Changing a minibinder against an F5/8 type C domain

The target was an F5/8 type C domain-containing protein from the algal family Mamiellaceae, and the sequence used may be just one domain of it.

Target sequence: MTDMASPGAGASVVMATCSDERHPPHNALDEDERSFWVTTGLFPQEIVVKLGKTSQVTKVRTLTANVRKFSLEYCDDDEPIGFKPAFEVELGDKGPARLQTEVHQVNCRAKFLKFVIGSGWGDFASVHRISVF

The site consisted mostly of loops, with a few strand residues, and mixed charged, aromatic and small side chains. Facing it was a 94-residue minibinder.

Starting binder: GELKRRIIEVLREAAKSHSPARREVLLEVADFLKNNPDDGNADREELDRLVEELKDTGMDRLASNIAPLVVMGISQFESMADKVLAALRRNLSQ

Backbone model:
Amino acid sequence: MTDMASPGAGASVVMATCSDERHPPHNALDEDERSFWVTTGLFPQEIVVKLGKTSQVTKVRTLTANVRKFSLEYCDDDEPIGFKPAFEVELGDKGPARLQTEVHQVNCRAKFLKFVIGSGWGDFASVHRISVF
Amino acid sequence: GELKRRIIEVLREAAKSHSPARREVLLEVADFLKNNPDDGNADREELDRLVEELKDTGMDRLASNIAPLVVMGISQFESMADKVLAALRRNLSQ
């Protein structure tokens, strides 16, 4: 099973609504779970991932901390315009001392994926890994 | 590192103006931070206990901000220290 969100598959971050110099958005894709993108402003915060090519996406896996409201949107155009909803959920609170793996089944054709952190359990939320299948 | 020291100072100062129950927990958290490394290798069982004590005394938001910092390593947040401290001070004023 190939992770389409890996840099080796041609994926990259094309937009994020916040960035800290030590914890930039591309850390969410670099396959090192010790690195992370962290929110630095008020919710909502967004990160847009461009896949190496337009693909059928069936599963998204994320490793996060402190994320509460979470949603995914997708777009299969050549530009990141006209995103459609894939899912919106409230993640369970596994406790603030825990990184939390979530797996979401989806069925969408996408070149761009927008991950939206709508709220957090604390003032800061972090994304340690995004995987797309 | 410097952020850990500043967080400890903020906790100890805030404890002076809180109820006895909250003061005890805040001082325990400060002591925990002082006695543990700030690189993500802090005692996780002790952290879990302190998180529950913070929640039991009505400091849920503070727990949600401090615990991830400890888990990921407080030293990782030096670049955003002012934002971290501002959030913690805000949590402690409620």
């Amino acid at each position: 099973m190939t992770d389409m969100a890996s840099p080796g598959a041609g994926a990259s971050v094309v937009m994020a609504t916040c960035s800290d110099e030590r914890h930039p958005p591309h850390n969410a894709l670099d396959e090192d779970e010790r690195s992370f993108w962290v929110t630095t402003g008020l919710f909502p915060q967004e990160i847009v991932v461009k896949l190496g090519k337009t693909s059928q996406v069936t599963k998204v896996r994320t490793l996060t901390a402190n994320v509460r409201k979470f949603s995914l949107e997708y777009c299969d155009d050549d530009e990141p315009i006209g995103f459609k909803p894939a899912f919106e959920v409230e993640l369970g609170d596994k406790g603030p001392a825990r990184l939390q793996t979530e797996v979401h089944q989806v069925n969408c054709r996408a070149k761009f994926l927008k991950f939206v952190i709508g709220s957090g359990w604390g003032d800061f939320a972090s994304v340690h890994r995004i995987s797309v299948f | 590192g410097e952020l850990k020291r500043r967080i400890i100072e903020v906790l100890r100062e805030a404890a002076k103006s809180h109820s006895p129950a909250r003061r005890e927990v805040l001082l325990e958290v400060a002591d925990f931070l002082k006695n543990n490394p700030d690189d993500g290798n802090a005692d996780r069982e002790e952290l879990d206990r302190l998180v529950e004590e913070l929640k039991d005394t009505g400091m849920d938001r503070l727990a949600s901000n401090i615990a991830p910092l400890v888990v990921m390593g407080i030293s990782q947040f030096e670049s955003m220290a002012d934002k971290v401290l501002a959030a913690l001070r805000r949590n402690l004023s409620q």

In the starting model, the binder's third helix lay by target Pro96, Ala97 and Arg98. Its fourth helix met both that loop and the target loop running from Trp121 to Phe124. A connecting loop then passed target Asp20, His23 and Phe36, and the fifth helix returned to target Asp123 and Phe124.

All structures and binding outcomes here were predictions, with no affinity measurements behind them. Each variant was made from the current lead, the best design up to that point, and compared with it.

1. Changing binder alanine 67 to glutamine, in the fourth helix, made the modelled interaction far weaker. The alanine had rested against target Pro96 and Ala97, and with glutamine the binder could not be placed reliably. The longer side chain may not have fitted there. The starting design remained the lead.

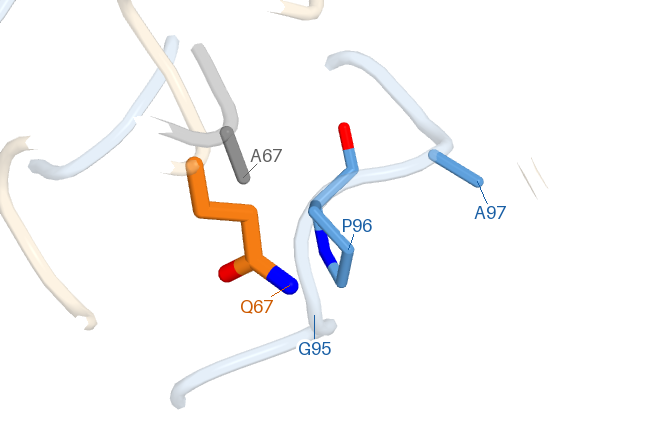
Binder alanine 67 to glutamine, with the old side chain gray, the new one orange, and target Gly95, Pro96 and Ala97 blue. In every panel, a dashed line is a polar contact in that particular model; a bond that most other predictions lack is treated as absent in the text.

2. Serine 79 to histidine, in the binder's connecting loop, ranked far worse and was dropped. Histidine kept serine's hydrogen bond to target Asp20 and its contact with Arg22, but neighboring binder Met80 lost touch with target Asp20, Val38 and Thr40. The bulkier ring may have levered the methionine away.

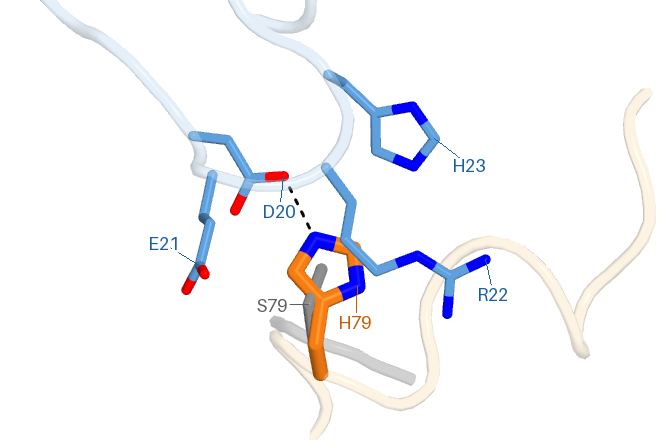
Binder serine 79 to histidine, beside target Asp20, Glu21, Arg22 and His23.

3. In the fifth helix, changing binder asparagine 91 to tyrosine was expected to hurt badly. The asparagine had hydrogen-bonded to target Asp123, and a large ring was perhaps a poor substitute for that compact amide. The variant gave no trustworthy complex to inspect and was discarded.

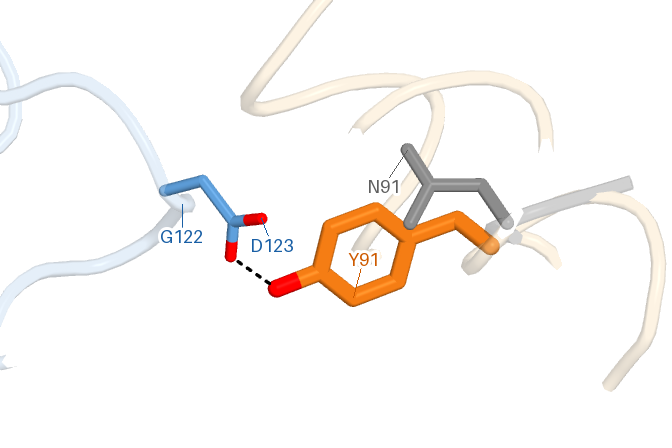
Binder asparagine 91 to tyrosine, near target Gly122 and Asp123.

4. With binder serine 79 changed to aspartate, the design ranked far worse and was set aside. Its position on the target was uncertain. Since the loop serine had hydrogen-bonded to target Asp20, repulsion between two negative side chains was a plausible cause.

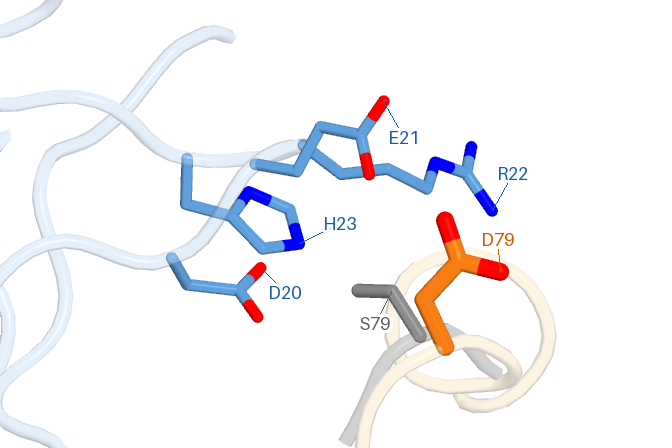
Binder serine 79 to aspartate, with the target stretch from Asp20 to His23.

5. Glutamine 76 to methionine, in the same binder loop, weakened the modelled interaction. The backbone hydrogen bond to target His23 survived, and methionine added contacts with target His23 and Phe36. Those contacts did not explain the decline, and glutamine stayed.

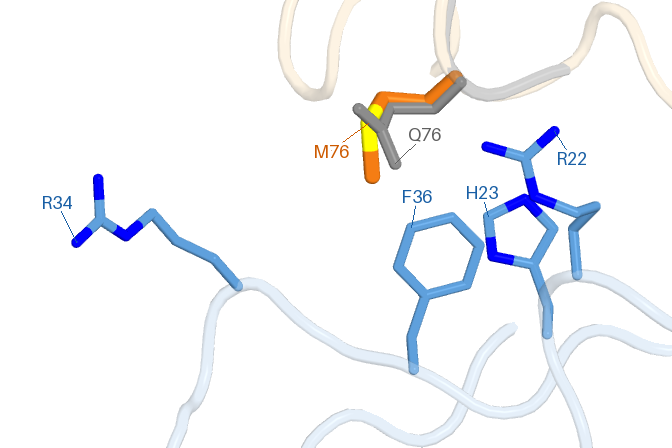
Binder glutamine 76 to methionine, among target Arg22, His23, Arg34 and Phe36.

6. The variant changing binder alanine 87 to leucine, in the fifth helix, ranked worse and was not kept. Both side chains touched target Asp123 and Phe124, but the surroundings shifted. Binder Pro68, Leu69 and Met72 gained contact with target Phe124, while binder Met80 lost both that ring and target Val38. As with histidine at 79, dislodging Met80 may have been the cost.

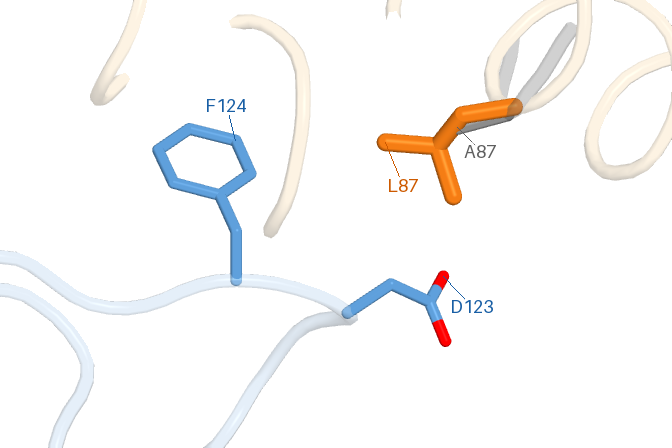
Binder alanine 87 to leucine, next to target Asp123 and Phe124.

7. Changing binder valine 84 to asparagine, a turn earlier in that helix, left the modelled interaction much weaker. Valine had offered a nonpolar surface to the ring of target Phe124, which a polar amide probably suited less well. No dependable binding arrangement emerged, and valine was retained.

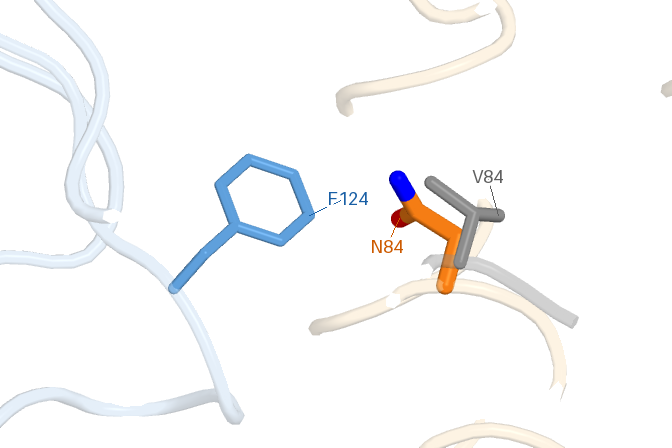
Binder valine 84 to asparagine, shown with target Phe124.

8. Asparagine 65 to serine, in the binder's fourth helix, was expected to hurt severely. Asparagine had hydrogen-bonded to both the backbone and the side chain of target Asp123. Serine was probably too short to do both, although the complex was too uncertain to show this. The starting design still led.

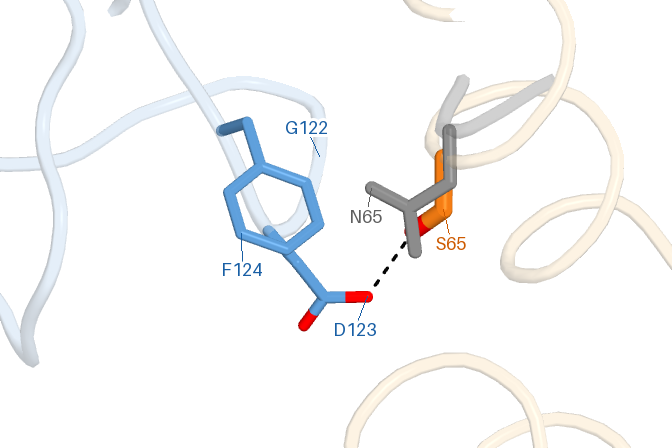
Binder asparagine 65 to serine, by target Gly122, Asp123 and Phe124.

9. Changing phenylalanine 77 to methionine, in the binder's connecting loop, made the modelled interaction stronger. Either residue lay against target Phe36. Elsewhere, binder Pro68 reached target Asn66, and binder Lys83 reached target Phe124. However, binder Arg44 and Arg61 lost hydrogen bonds to the target backbone, and binder Met72 left target His128. The flexible methionine may have let the binder resettle, but these mixed shifts gave no clear explanation. This variant became the current lead.

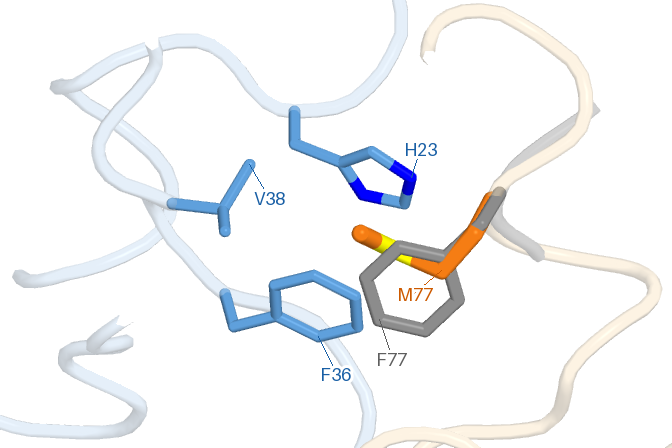
Binder phenylalanine 77 to methionine, near target His23, Phe36 and Val38.

10. Proline 68 to phenylalanine, in the binder's fourth helix, ranked better. Proline had touched target Asn66 and Pro96, whereas the aromatic ring spread across target Val38, Ala65, Asn66, Phe124, Ala125 and Ser126. It probably filled a partly nonpolar hollow, and removing proline may also have eased the helix. Binder Arg61 regained its hydrogen bond to target Gly122 and binder Met72 returned to target His128, though some contacts went, including binder Met77's with target Phe36. The current lead now carried Met77 and Phe68.

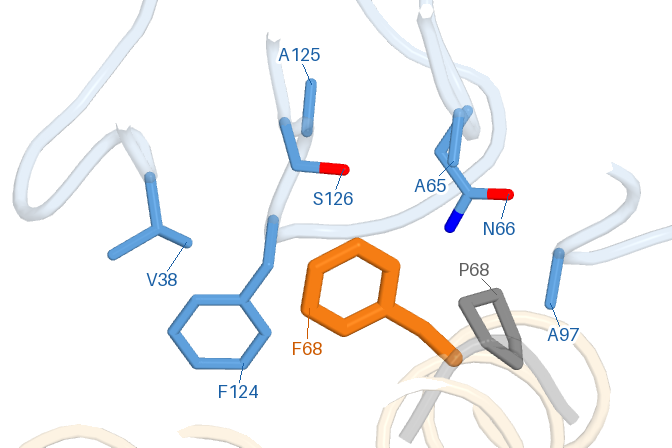
Binder proline 68 to phenylalanine, amid target Val38, Ala65, Asn66, Ala97, Phe124, Ala125 and Ser126.

11. Changing binder serine 64 to threonine, also in the fourth helix, left the ranking about the same. Serine's hydrogen bond to the backbone of target Trp121 gave way to packing against Trp121 and Gly122. This looked like an even trade, and the lead kept serine.

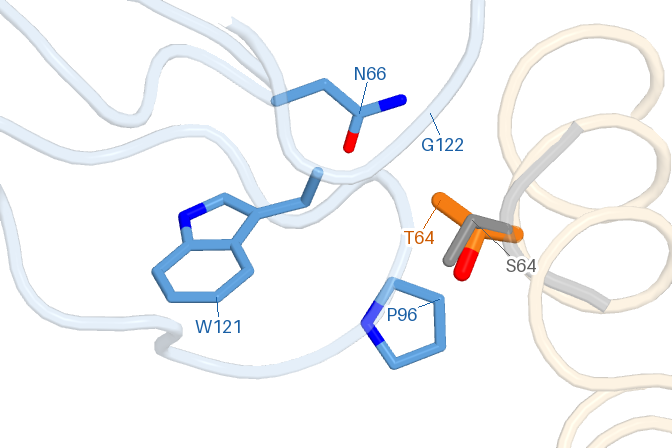
Binder serine 64 to threonine, with target Asn66, Pro96, Trp121 and Gly122.

12. Leucine 54 to methionine, in the binder's third helix, made little difference to the modelled interaction. Neither side chain touched the target consistently, which may be why. Binder Val84 picked up target Phe124 while binder Phe68 lost target Ala65, and the change was not carried forward.

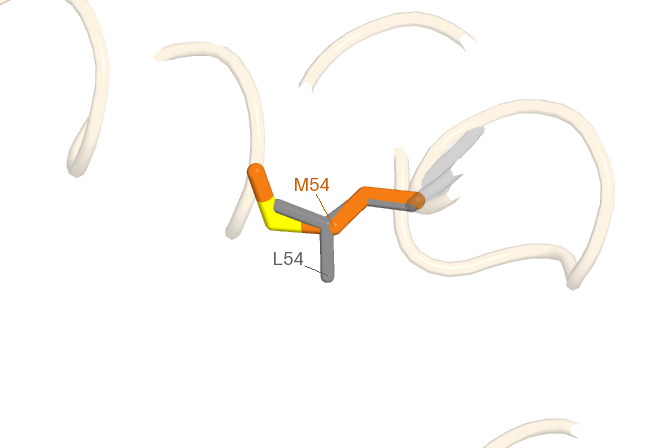
Binder leucine 54 to methionine, with no target residue near enough to draw.

13. When binder asparagine 65 was changed to glutamine, the design ranked far worse than the current lead. Asparagine had hydrogen-bonded to target Asp123 and nestled against it and Phe124, but glutamine only grazed Asp123. Binder Arg61 also lost its hydrogen bond to target Gly122, and new fifth-helix contacts did not compensate. Together with the serine variant, this suggested that the polar group needed exactly asparagine's reach. Asn65 stayed.

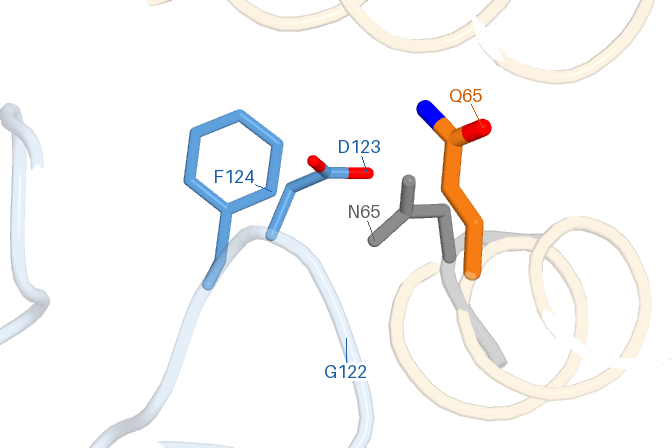
Binder asparagine 65 to glutamine, alongside target Gly122, Asp123 and Phe124.

14. Changing binder alanine 67 to serine was expected neither to help nor to hurt much, and the lead was unchanged. Serine preserved the contact with target Pro96 and added hydrogen bonds to the backbone of Pro96 and Ala97. These may only have repaid the cost of taking its hydroxyl out of water. Compared with glutamine here, the result pointed to size mattering more than polarity.

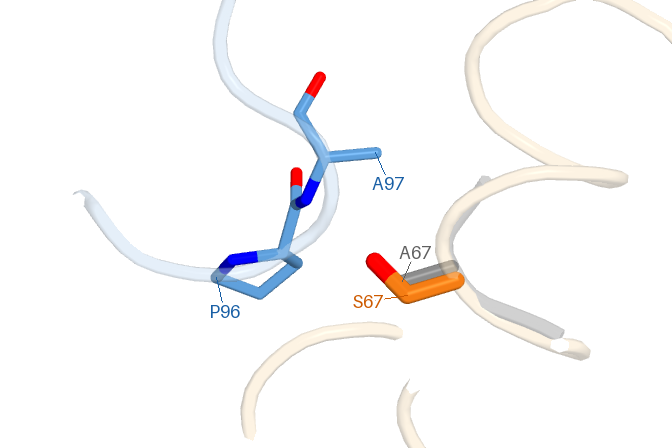
Binder alanine 67 to serine, beside target Pro96 and Ala97.

15. Binder phenylalanine 68 to leucine gave a weaker modelled interaction. Leucine touched target Ala97 and Phe124 but gave up Val38, Ala65, Asn66, Ala125 and Ser126. Because leucine is nonpolar and suits helices, the advantage of phenylalanine seemed to lie in its broad ring. Phe68 was kept.

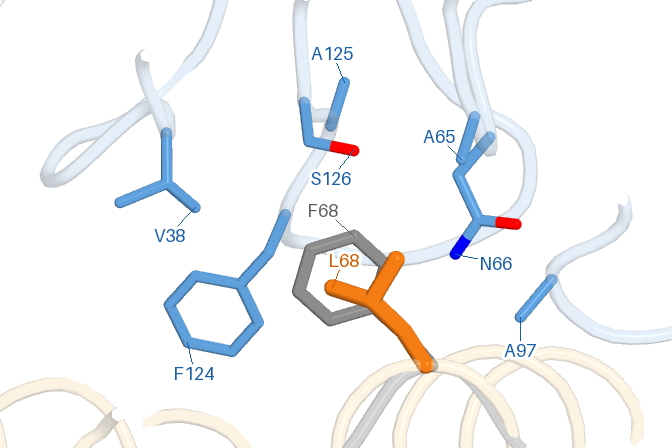
Binder phenylalanine 68 to leucine, with target Val38, Ala65, Asn66, Ala97 and Phe124 through Ser126.

16. Glutamine 76 to threonine, in the binder's connecting loop, ranked about level with the current lead and was not adopted. The hydrogen bond to target His23 persisted, as it used the binder's backbone. Threonine added contact with target Arg22 and binder Ser79 reached target Glu21, while binder Met80 lost target Val38, perhaps cancelling those gains.

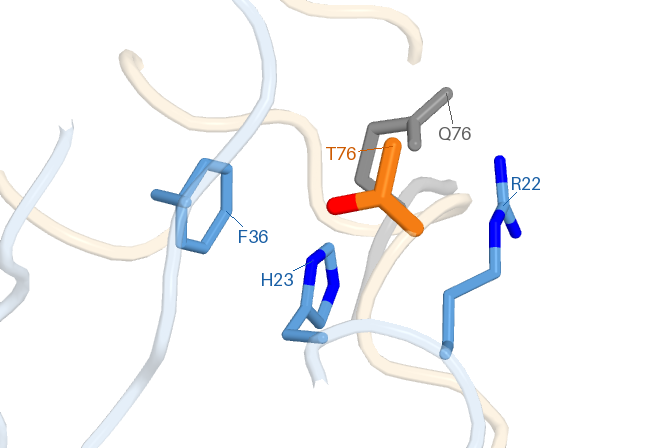
Binder glutamine 76 to threonine, near target Arg22, His23 and Phe36.

The best design overall was variant 10, which combined phenylalanine 77 to methionine with proline 68 to phenylalanine. It ranked far better than the start, and its interface was predicted with confidence.

Final binder: GELKRRIIEVLREAAKSHSPARREVLLEVADFLKNNPDDGNADREELDRLVEELKDTGMDRLASNIAFLVVMGISQMESMADKVLAALRRNLSQ

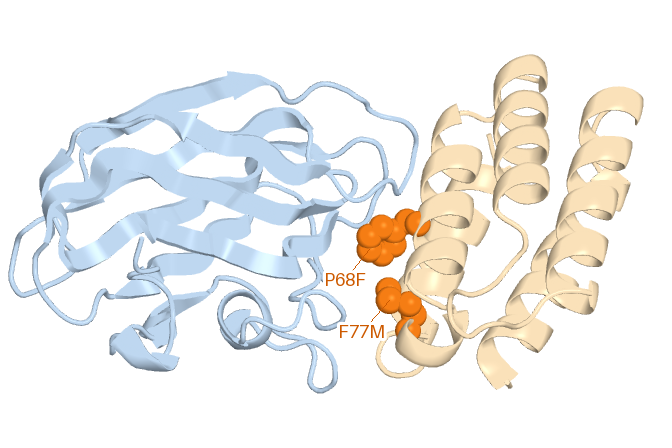
The whole final complex, with the target pale blue, the binder pale orange and the changed side chains, Phe68 and Met77, as orange spheres.

Against this target, the predictions favored a broad aromatic side chain at binder position 68, covering the patch around target Val38, Asn66 and Phe124, where proline and leucine both did less well. They also favored well-matched polar partners for target Asp123: asparagine at binder positions 65 and 91, accompanied by a salt bridge from binder Arg61. A further salt bridge joined binder Asp48 to target Arg98, though neither bridge was tested directly.

Small residues were preferred at several close approaches: alanine or serine at binder position 67 against target Pro96, serine at 79 beside target Asp20, and alanine at 87 by target Asp123 and Phe124. Among the binder's other nonpolar positions, methionine outranked phenylalanine at 77, and valine outranked asparagine at 84. Binder Met80 was never changed, but its seat on target Asp20, Val38, Thr40 and Phe124 appeared worth protecting.

The predictions argued against adding bulk at those small positions, placing a negative charge beside target Asp20, shortening or lengthening binder Asn65, and putting methionine at binder position 76. Extra contacts alone did not reliably improve the ranking, and the favored design covered more of the surface around target Phe124 while preserving its hydrogen bonds to Asp123.